# Mutating a minibinder against a bacterial dehydrogenase

The target was 2,3-dihydroxy-2,3-dihydro-p-cumate dehydrogenase from Gammaproteobacteria, possibly just one domain of the enzyme. Its site consisted mostly of loops, mixing greasy side chains with exposed arginines and aspartates. The binder was a 70-residue helical miniprotein, and each trial mutated the best design so far. Every structure and binding effect here was computed, not measured.

Target sequence: MKVALVTGGTRGIGLSIVELLAQEANLRVITCGTKPQPGVEFPEQVEYVQCDISHSNSVTAMIDQIIAVHSKIDILVNNAGISHVKPNGRFLIEDLEEQTWHQVLNTNLSGAFYTCKQVIPHMKKNRYGRIINISSASARFGGILASVDYISSKAGLIGLTKGLAYELRGCGITVNSVAPGRIDTDMIADAKLSDEWAEQHVPLGRLGRGEDIAGAVLFLISKHADYVHGVTLDCNGGWVIT

Starting binder: MDGYTPEEREELKLLGPALALAAAVAKALGREDGVVSVDELYDVDVDDLDDDDIDDPADARRMLIAVVLE

Structure prediction before any mutation:
């Protein structure tokens, strides 16, 4: 039985990752969010832990709880993240509040650092680990509606991936990123606006779905990715080619 | 992509309903600066928003979230 932690798995891409991984045989899935309850029904093979990943002590408490119950974490998916929007487009650099900058970086980047810091010693002990950081296409090219706080935080995850991949030698751990494009995470909706944009701008002719990103994660944690280490997998339907 | 090209500016016009949703959510939350988080976009009941300028608020929200988290 392998144990997976997916941060921020109560909605969006994170929920799609949790749902796909929960279908895998011999895989226990743990996810977290900031609320006391997840706000979504999970099958019995999925556990929820309340955790604010922007807070180091909260992360330590969650990881200690998981280890006390399950003895290990084999798979870490750093998906939790935040962003902000205003009506008339992205924040210009002079209009972005410093407090917002710190909040976004603390969640999207520092949160992944906290989880890696607490989880990696256990993966080293077991000589097995798979770490997947959910970055963004905007980290590659600068984005359109995304602002520099989000972009910087997601680009920082690529740097974290590379630095850890270099550092983690001979211990059975791989560290990789996925950089999603524009993803429609509501699988049952008529998405007429997204269809028009995607037909004009995405070579595959559609927005991604959460399961497209979850499929990339599933590959990267599989034995078929044992030689994949330190890379960022662009998963954007051909919208952005790096 | 270093900034907005003419093609990208046309893309932003296509996204007008999504951006209008951001304004409606900010108004509903009493936000004077117009700023909302993606979590607030997920949490809002789109059927309770000011409906005057948004034909399909649920569709607008899905597109806004996809674009903001690009």
């Amino acid at each position: 039985m392998k144990v997976a932690l997916v941060t921020g798995g109560t909605r969006g891409i994170g929920l799609s990752i949790v749902e796909l991984l929960a279908q895998e045989a011999n895989l226990r899935v743990i996810t977290c969010g900031t609320k006391p309850q997840p706000g979504v029904e999970f099958p019995e093979q999925v556990e929820y832990v309340q955790c604010d990943i922007s807070h180091s002590n909260s992360v330590t408490a969650m990881i200690d709880q998981i280890i006390a119950v399950h003895s290990k974490i084999d798979i870490l998916v750093n998906n939790a993240g935040i962003s902000h929007v205003k009506p008339n487009g992205r924040f210009l650099i002079e209009d972005l509040e410093e407090q917002t900058w710190h909040q976004v970086l603390n969640t999207n980047l520092s949160g992944a650092f906290y989880t890696c810091k607490q989880v990696i010693p256990h993966m080293k002990k077991n000589r097995y680990g798979r770490i997947i950081n959910i970055s963004s296409a905007s980290a590659r090219f600068g984005g359109i509606l995304a602002s520099v706080d989000y972009i910087s935080s997601k680009a920082g995850l690529i740097g974290l991936t590379k630095g850890l991949a270099y550092e983690l030698r001979g211990c059975g751990i791989t560290v990789n990123s996925v950089a999603p494009g524009r993803i429609d995470t509501d699988m049952i909706a008529d998405a007429k606006l997204s269809d028009e944009w995607a037909e004009q701008h995405v070579p595959l002719g559609r927005l991604g779905r959460g399961e497209d990103i979850a499929g990339a994660v599933l590959f990267l944690i599989s034995k078929h990715a044992d030689y994949v280490h330190g890379v960022t997998l662009d998963c954007n339907g051909g919208w952005v080619i790096t | 992509m270093d900034g907005y090209t003419p093609e990208e500016r046309e893309e932003l016009k296509l996204l007008g309903p999504a951006l209008a949703l951001a304004a409606a959510v900010a108004k509903a939350l009493g936000r004077e600066d117009g700023v909302v988080s993606v979590d607030e976009l997920y949490d809002v009941d789109v059927d309770d928003l000011d409906d005057d300028d948004i034909d399909d608020p649920a569709d607008a929200r899905r597109m806004l979230i996809a674009v903001v988290l690009e």

## 1. Y4E + E11W + L19V

Binder Y4, in the N-terminal loop, lay against target R90 and I144. In helix 1, E11 formed a salt bridge with target R182 and a hydrogen bond with W197, while L19 touched target P87 and L145.

The variant ranked far lower and was dropped. It could not be placed reliably on the target, so losing the ring, the charge pair or the leucine's bulk could each have contributed.

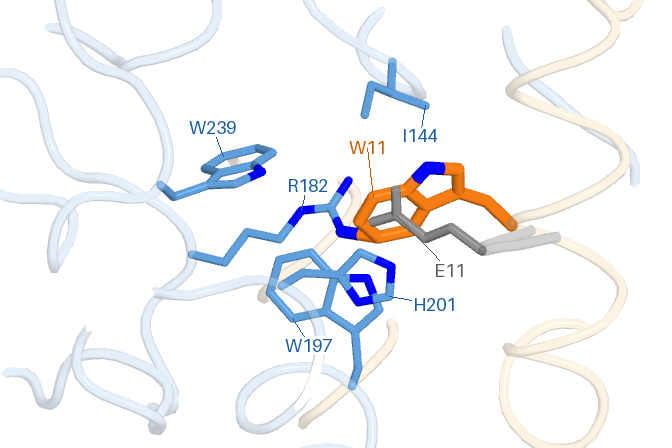
Binder E11W near target I144, R182 and W197, with the old side chain gray, the new one orange and target residues blue. In every panel, a dashed line is a polar contact in that particular model; only those that persist from model to model count as bonds in the text.

## 2. E7P + V67A + V68I

E7, in helix 1, had no lasting target contact. In helix 3, V67 rested on target L145 and R182, and V68 on target V85 and L145.

This was a poorer predicted binder, and the starting design stayed. A67 and I68 kept the same partners, so contacts did not explain the decline. Proline, lacking a backbone NH, may have disturbed helix 1.

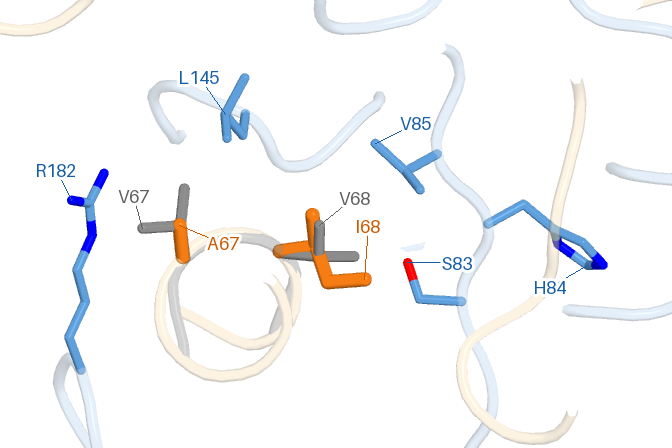
Binder V68I and V67A beside target V85, L145 and R182.

## 3. L19F + R62Q + M63E

L19 touched target P87 and L145. In helix 3, R62 lay against target D186, and M63 against target L193, S194 and W197.

Together the mutations were predicted to be harmless, but brought no gain and were not kept. F19 shifted to target V85, N88 and G89, Q62 hydrogen-bonded to target D184, and E63 met target A191 and S194. Gains and losses may have cancelled.

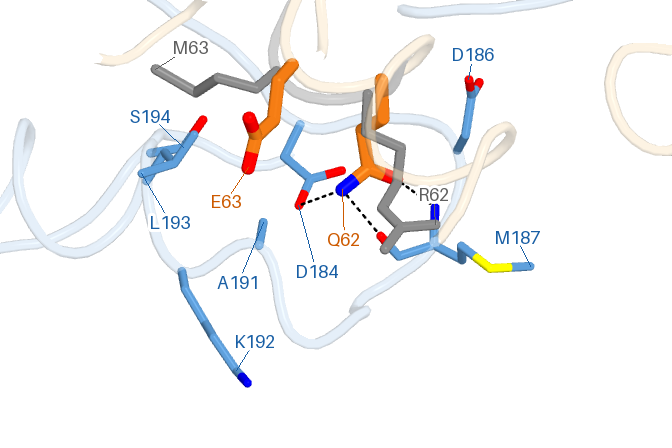
Binder R62Q and M63E near target D184, D186, A191 and S194.

## 4. D53E + V67A + V68L

D53, in a loop, made no consistent target contact. V67 and V68 both touched target L145, with V67 also reaching R182 and V68 reaching V85.

The result was a better predicted binder and became the best design so far. L68 spread across target S83, H84, V85 and L145, A67 kept only R182, and binder L15 gained target I144 and L145. Since V67A also appeared in trial 2, leucine's longer reach was the likeliest explanation, though it was not isolated.

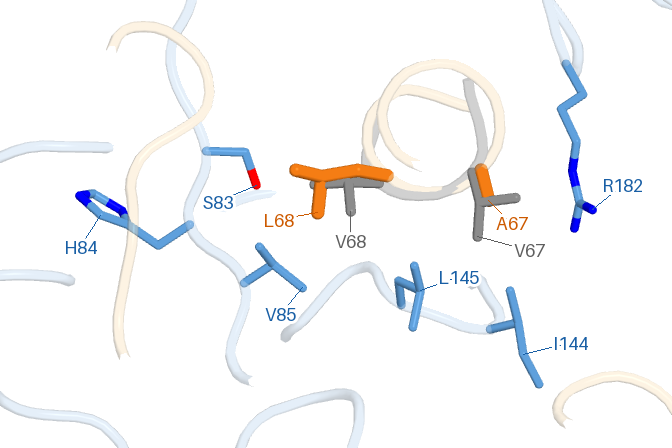
Binder V68L and V67A among target S83, H84, V85, L145 and R182.

## 5. E11V + L68I

E11 bonded to target R182 and W197 and leaned on I144. L68 covered target S83 through V85, plus L145.

The pair was predicted to be very harmful and was discarded. V11 touched target I144 and L145 but could make neither polar bond, and I68 retained only target V85. Isoleucine branches next to the backbone, which probably suited this patch less well than leucine's shape.

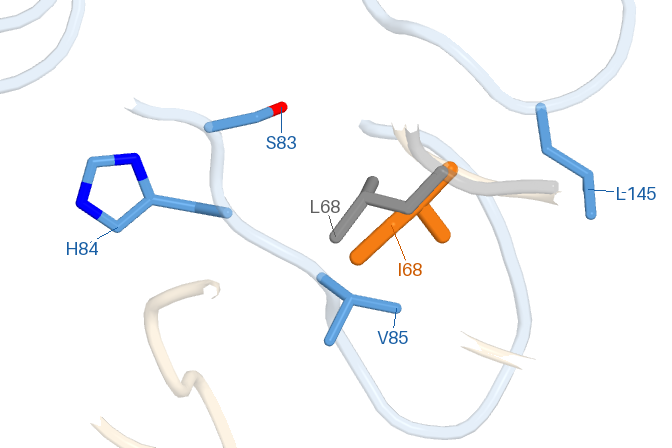
Binder L68I beside target S83, H84, V85 and L145.

## 6. E11F + Y42A

E11 linked helix 1 to target R182 and W197, while Y42, in helix 2, lay against target R11.

The variant ranked far lower, had no trustworthy placement and was set aside. Phenylalanine cannot replace a carboxylate's bonds, nor alanine a ring's surface, and either loss may have mattered.

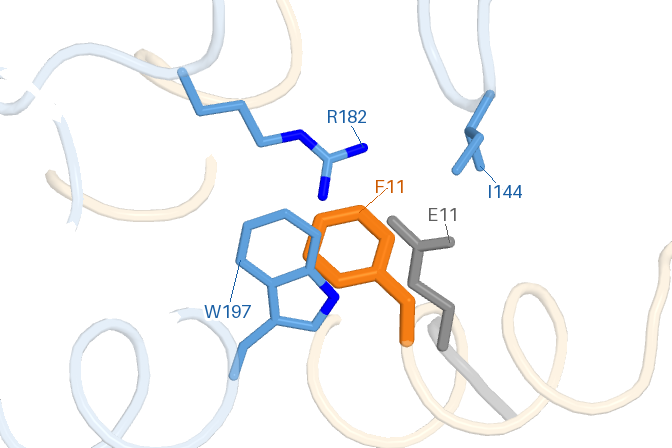
Binder E11F near target I144, R182 and W197.

## 7. D2E + L15M

D2, near the N-terminus, only grazed target L92. L15, in helix 1, sat on target I144 and L145.

These conservative mutations were predicted to be harmful and were not kept. E2 reached target L92 but approached the like charge of target E94, while M15 held L145 without I144. Repulsion, thinner hydrophobic cover or both could have been responsible.

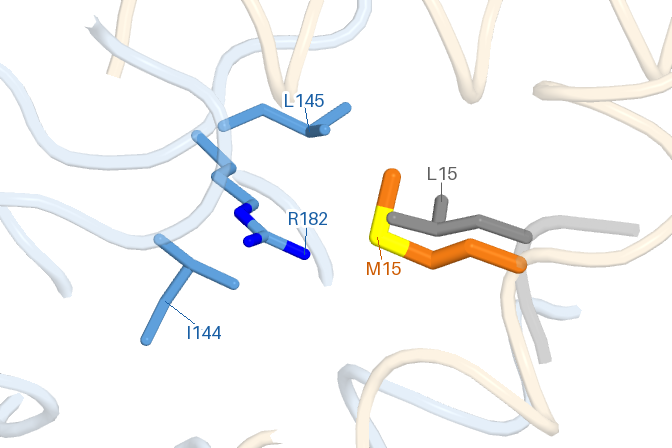
Binder L15M near target I144, L145 and R182.

## 8. E8Q + Y42S + R62N

E8, in helix 1, paired with target R90 and touched I144. Y42 rested on target R11, and R62 now formed a salt bridge with target D184.

The variant ranked lower and was dropped. S42 and N62 hydrogen-bonded to target R11 and D184, respectively, but Q8 kept only I144, and binder D39 lost its bridge to target R11. The new bonds apparently did not make up for what was lost.

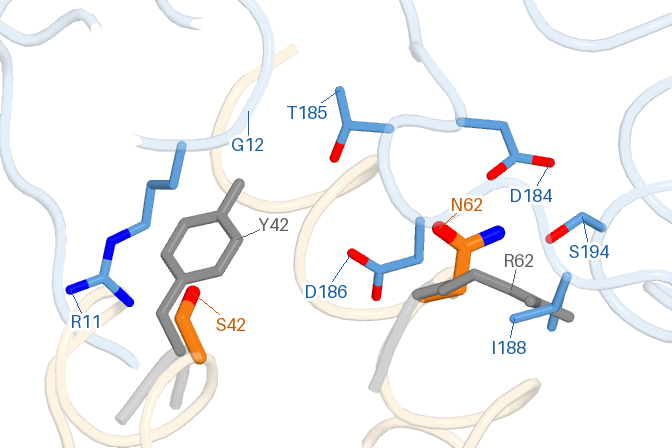
Binder R62N and Y42S near target R11, D184 and I188.

## 9. E8F + V35T + D39A

E8 and helix 2's D39 formed salt bridges with target R90 and R11, respectively. V35, in a loop, lay on target H84 and F91.

This was a much poorer predicted binder and went no further. T35 kept its partners, F8 touched R90 without a charge to offer, and A39 scarcely reached R11. Binder G3 and Y4 also lost R90, suggesting that the N-terminal grip had loosened.

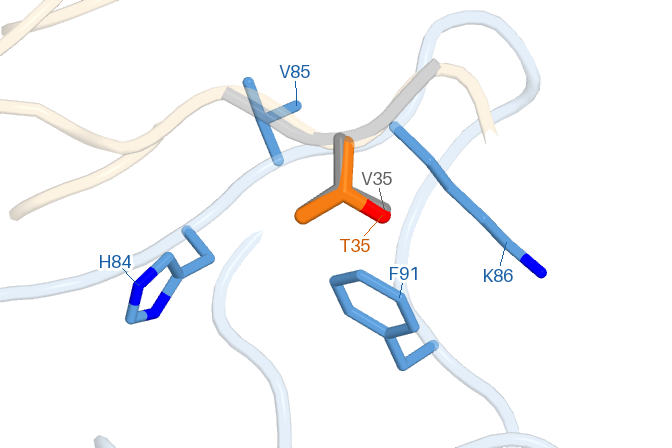
Binder V35T beside target H84 and F91.

## 10. S37L + Y42W + L68N

S37, in the loop before helix 2, brushed target S83 and H84. Y42 touched target R11, and L68 spanned target S83 through V85 and L145.

The set was predicted to be strongly harmful and was rejected. L37 gained target I82 and W42 stayed on R11. N68 made a backbone hydrogen bond to S83 but lost H84 and L145, and its polar amide probably suited the greasy patch poorly.

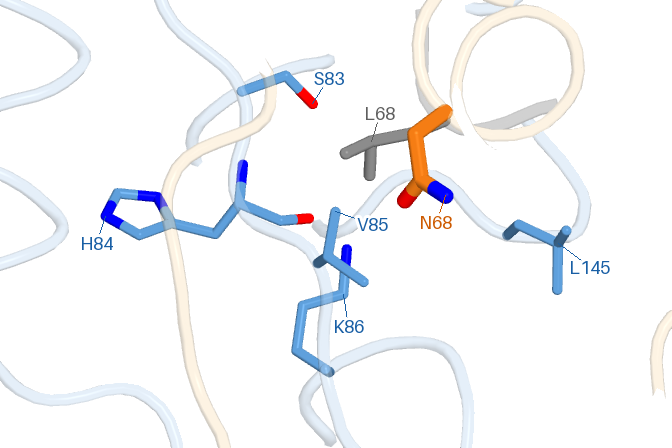
Binder L68N near target S83, H84, V85 and L145.

## 11. V36T + E70W

Loop residue V36 paired backbone to backbone with target V85. The C-terminal E70 hydrogen-bonded to target S136 and I144, touched W239 and formed a salt bridge with R182.

The variant ranked lower and was not kept. T36 preserved the backbone pairing, whereas W70 exchanged the glutamate's whole network for a hydrogen bond to the backbone of target G81. That exchange was the likelier cause.

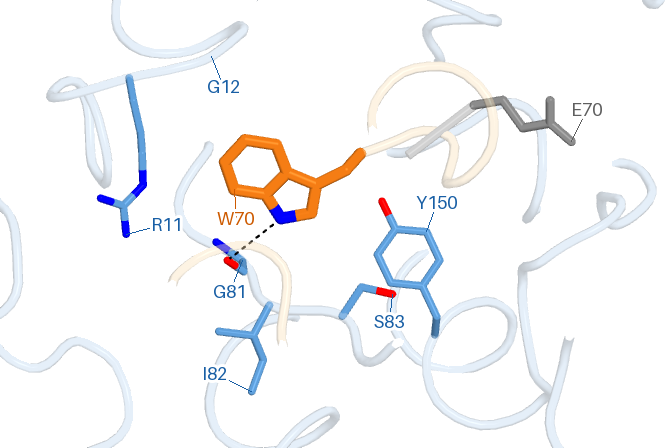
Binder E70W near target G81, I82 and S83, with the old binder laid onto the new pose.

## 12. M1H + Y4D + L15W

M1 touched target N88. Y4 lay across target G89, R90 and I144, hydrogen-bonding to the backbones of R90 and I144, and L15 covered target I144 and L145.

A far poorer predicted binder resulted, and it was discarded. H1 and D4 found no stable partners, W15 moved to target R182, and binder E8 lost target R90 and I144. The N-terminus seemed to have peeled away, perhaps for want of the tyrosine or through crowding by tryptophan.

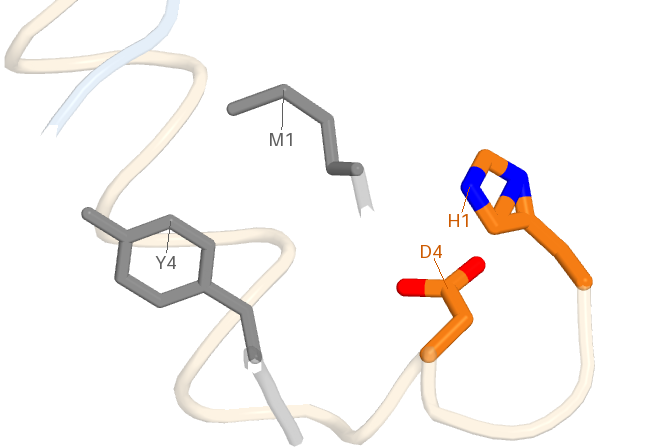
Binder Y4D and M1H, with the old binder laid onto the new pose and no target residue close enough to draw.

## 13. L14E + A23E + L68I

In helix 1, L14 rested on target E196 and W197, and A23 on target P87. L68 contacted target S83, H84, V85 and L145.

The variant ranked much lower and was dropped. E14 only skimmed target W197, Q200 and H201, E23 stayed on P87, and I68 lost S83 and H84. An acid replacing a leucine beside target E196 was plausibly unfavorable, as was isoleucine's narrower reach.

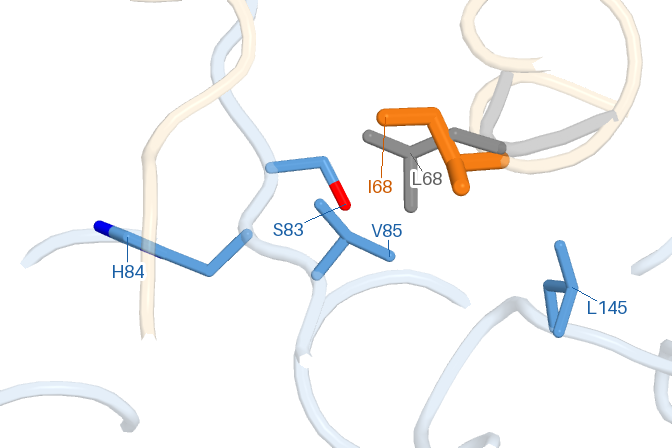
Binder L68I near target S83, H84, V85 and L145.

## 14. L21F + D39N

L21, in helix 1, had no persistent target contact. D39 formed a salt bridge with target R11.

The pair was predicted to be helpful and became the best design so far. N39 hydrogen-bonded to R11, so a charge was evidently not required there. F21 made no lasting target contact either. The contacts did not explain the gain, although the ring might have improved the binder's own packing.

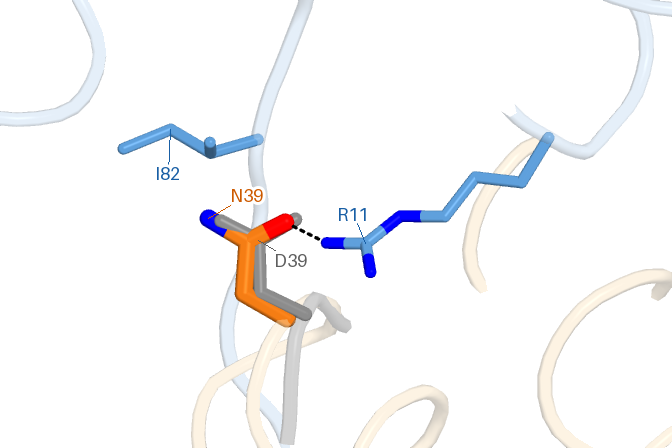
Binder D39N beside target R11 and I82.

## 15. E11S + N39W + A66Q

E11 bonded to target R182 and W197, N39 hydrogen-bonded to target R11, and A66, in helix 3, touched target R182.

This variant ranked far lower and was not kept. W39 reached target G81, I82 and T107, and Q66 added a hydrogen bond to target S194. S11 still bonded to W197 but lost R182 and I144. The added contacts apparently could not offset the missing salt bridge, or the larger side chains fitted badly.

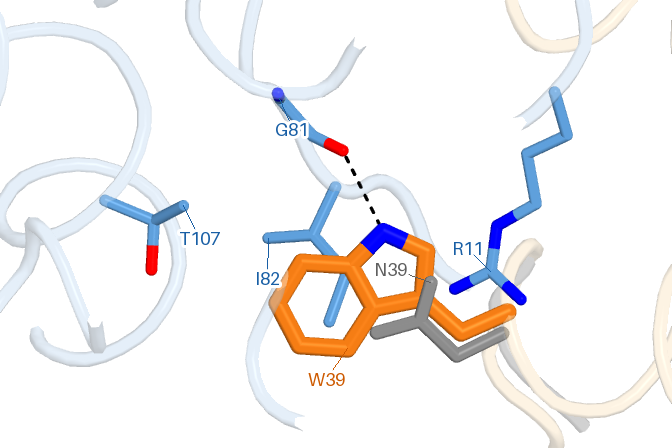
Binder N39W among target R11, G81, I82 and T107.

## 16. V36M + R62Y + A67H

V36 paired with the backbone of target V85, R62 bridged to target D184 and D186, and A67 sat against target R182.

The mutations were predicted to be severely harmful and were rejected. With no dependable model of the complex, the cause stayed uncertain. Tyrosine removed a complementary charge, and histidine may have crowded a spot that had accepted alanine and valine.

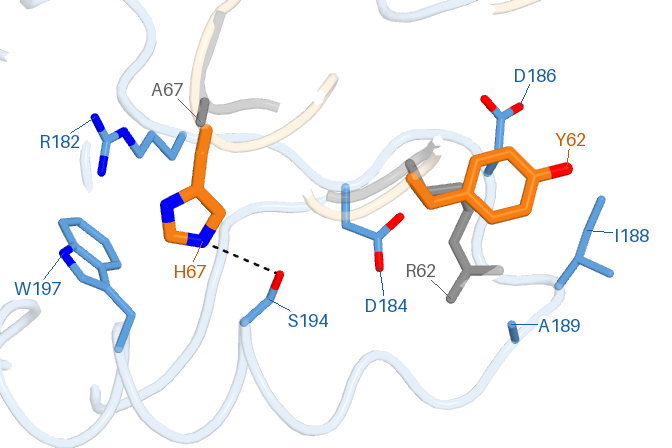
Binder R62Y and A67H near target R182, D184 and D186.

## 17. G34R + R62I + A67M

Loop residue G34 lightly touched target V85, K86 and P87. R62 paired with target D184 and D186, and A67 contacted target R182.

This was a far poorer predicted binder, without a reliable placement, and was discarded. Arginine may have strained the loop or repelled target K86, isoleucine offered the aspartates no polar partner, and methionine may have been too large.

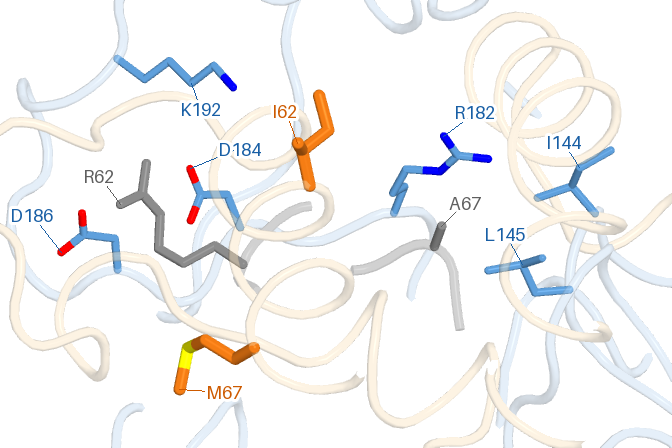
Binder A67M and R62I near target L145, R182, D184 and D186, with the variant laid onto the earlier design's pose.

## The final design

The best design overall came from trial 14 and carried L21F + D39N + D53E + V67A + V68L. It ranked far higher than the start, with a confidently predicted interface.

Final binder: MDGYTPEEREELKLLGPALAFAAAVAKALGREDGVVSVNELYDVDVDDLDDDEIDDPADARRMLIAALLE

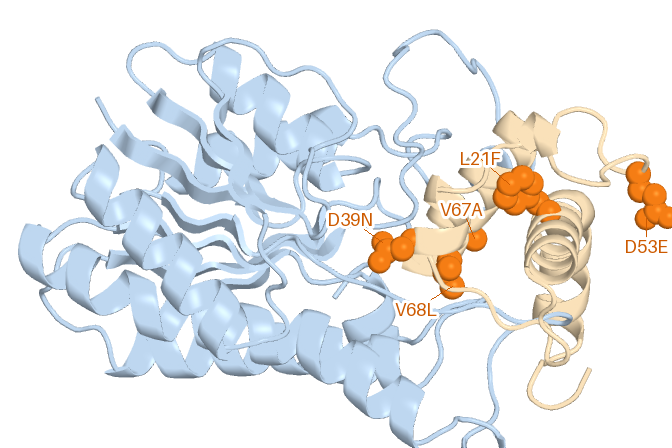
The final complex, with the target pale blue, the binder pale orange and side chains that differ from the start as orange spheres.

## What this target wants from a binder

Because mutations always came in groups, these preferences are inferences. The predictions favored leucine at binder position 68, spanning target S83 through V85 and L145, over isoleucine or asparagine. They also favored Y4 and L15 around target I144, L14 against target W197, and V35 on target H84 and F91. The backbones of binder V36 and V38 paired with target V85 and S83.

Around that hydrophobic core, the predictions favored glutamates at binder positions 11 and 70 for target R182, and at 8 for target R90. Target R11 was met by binder Y42, D43 and a small polar side chain at 39. Binder position 62 suited arginine facing target D184 and D186, although glutamine appeared tolerable.

The predictions argued against replacing those glutamates, putting acids at binder positions 4 or 14, or placing large side chains at 67. Extra contacts elsewhere did not rescue variants that gave up these features.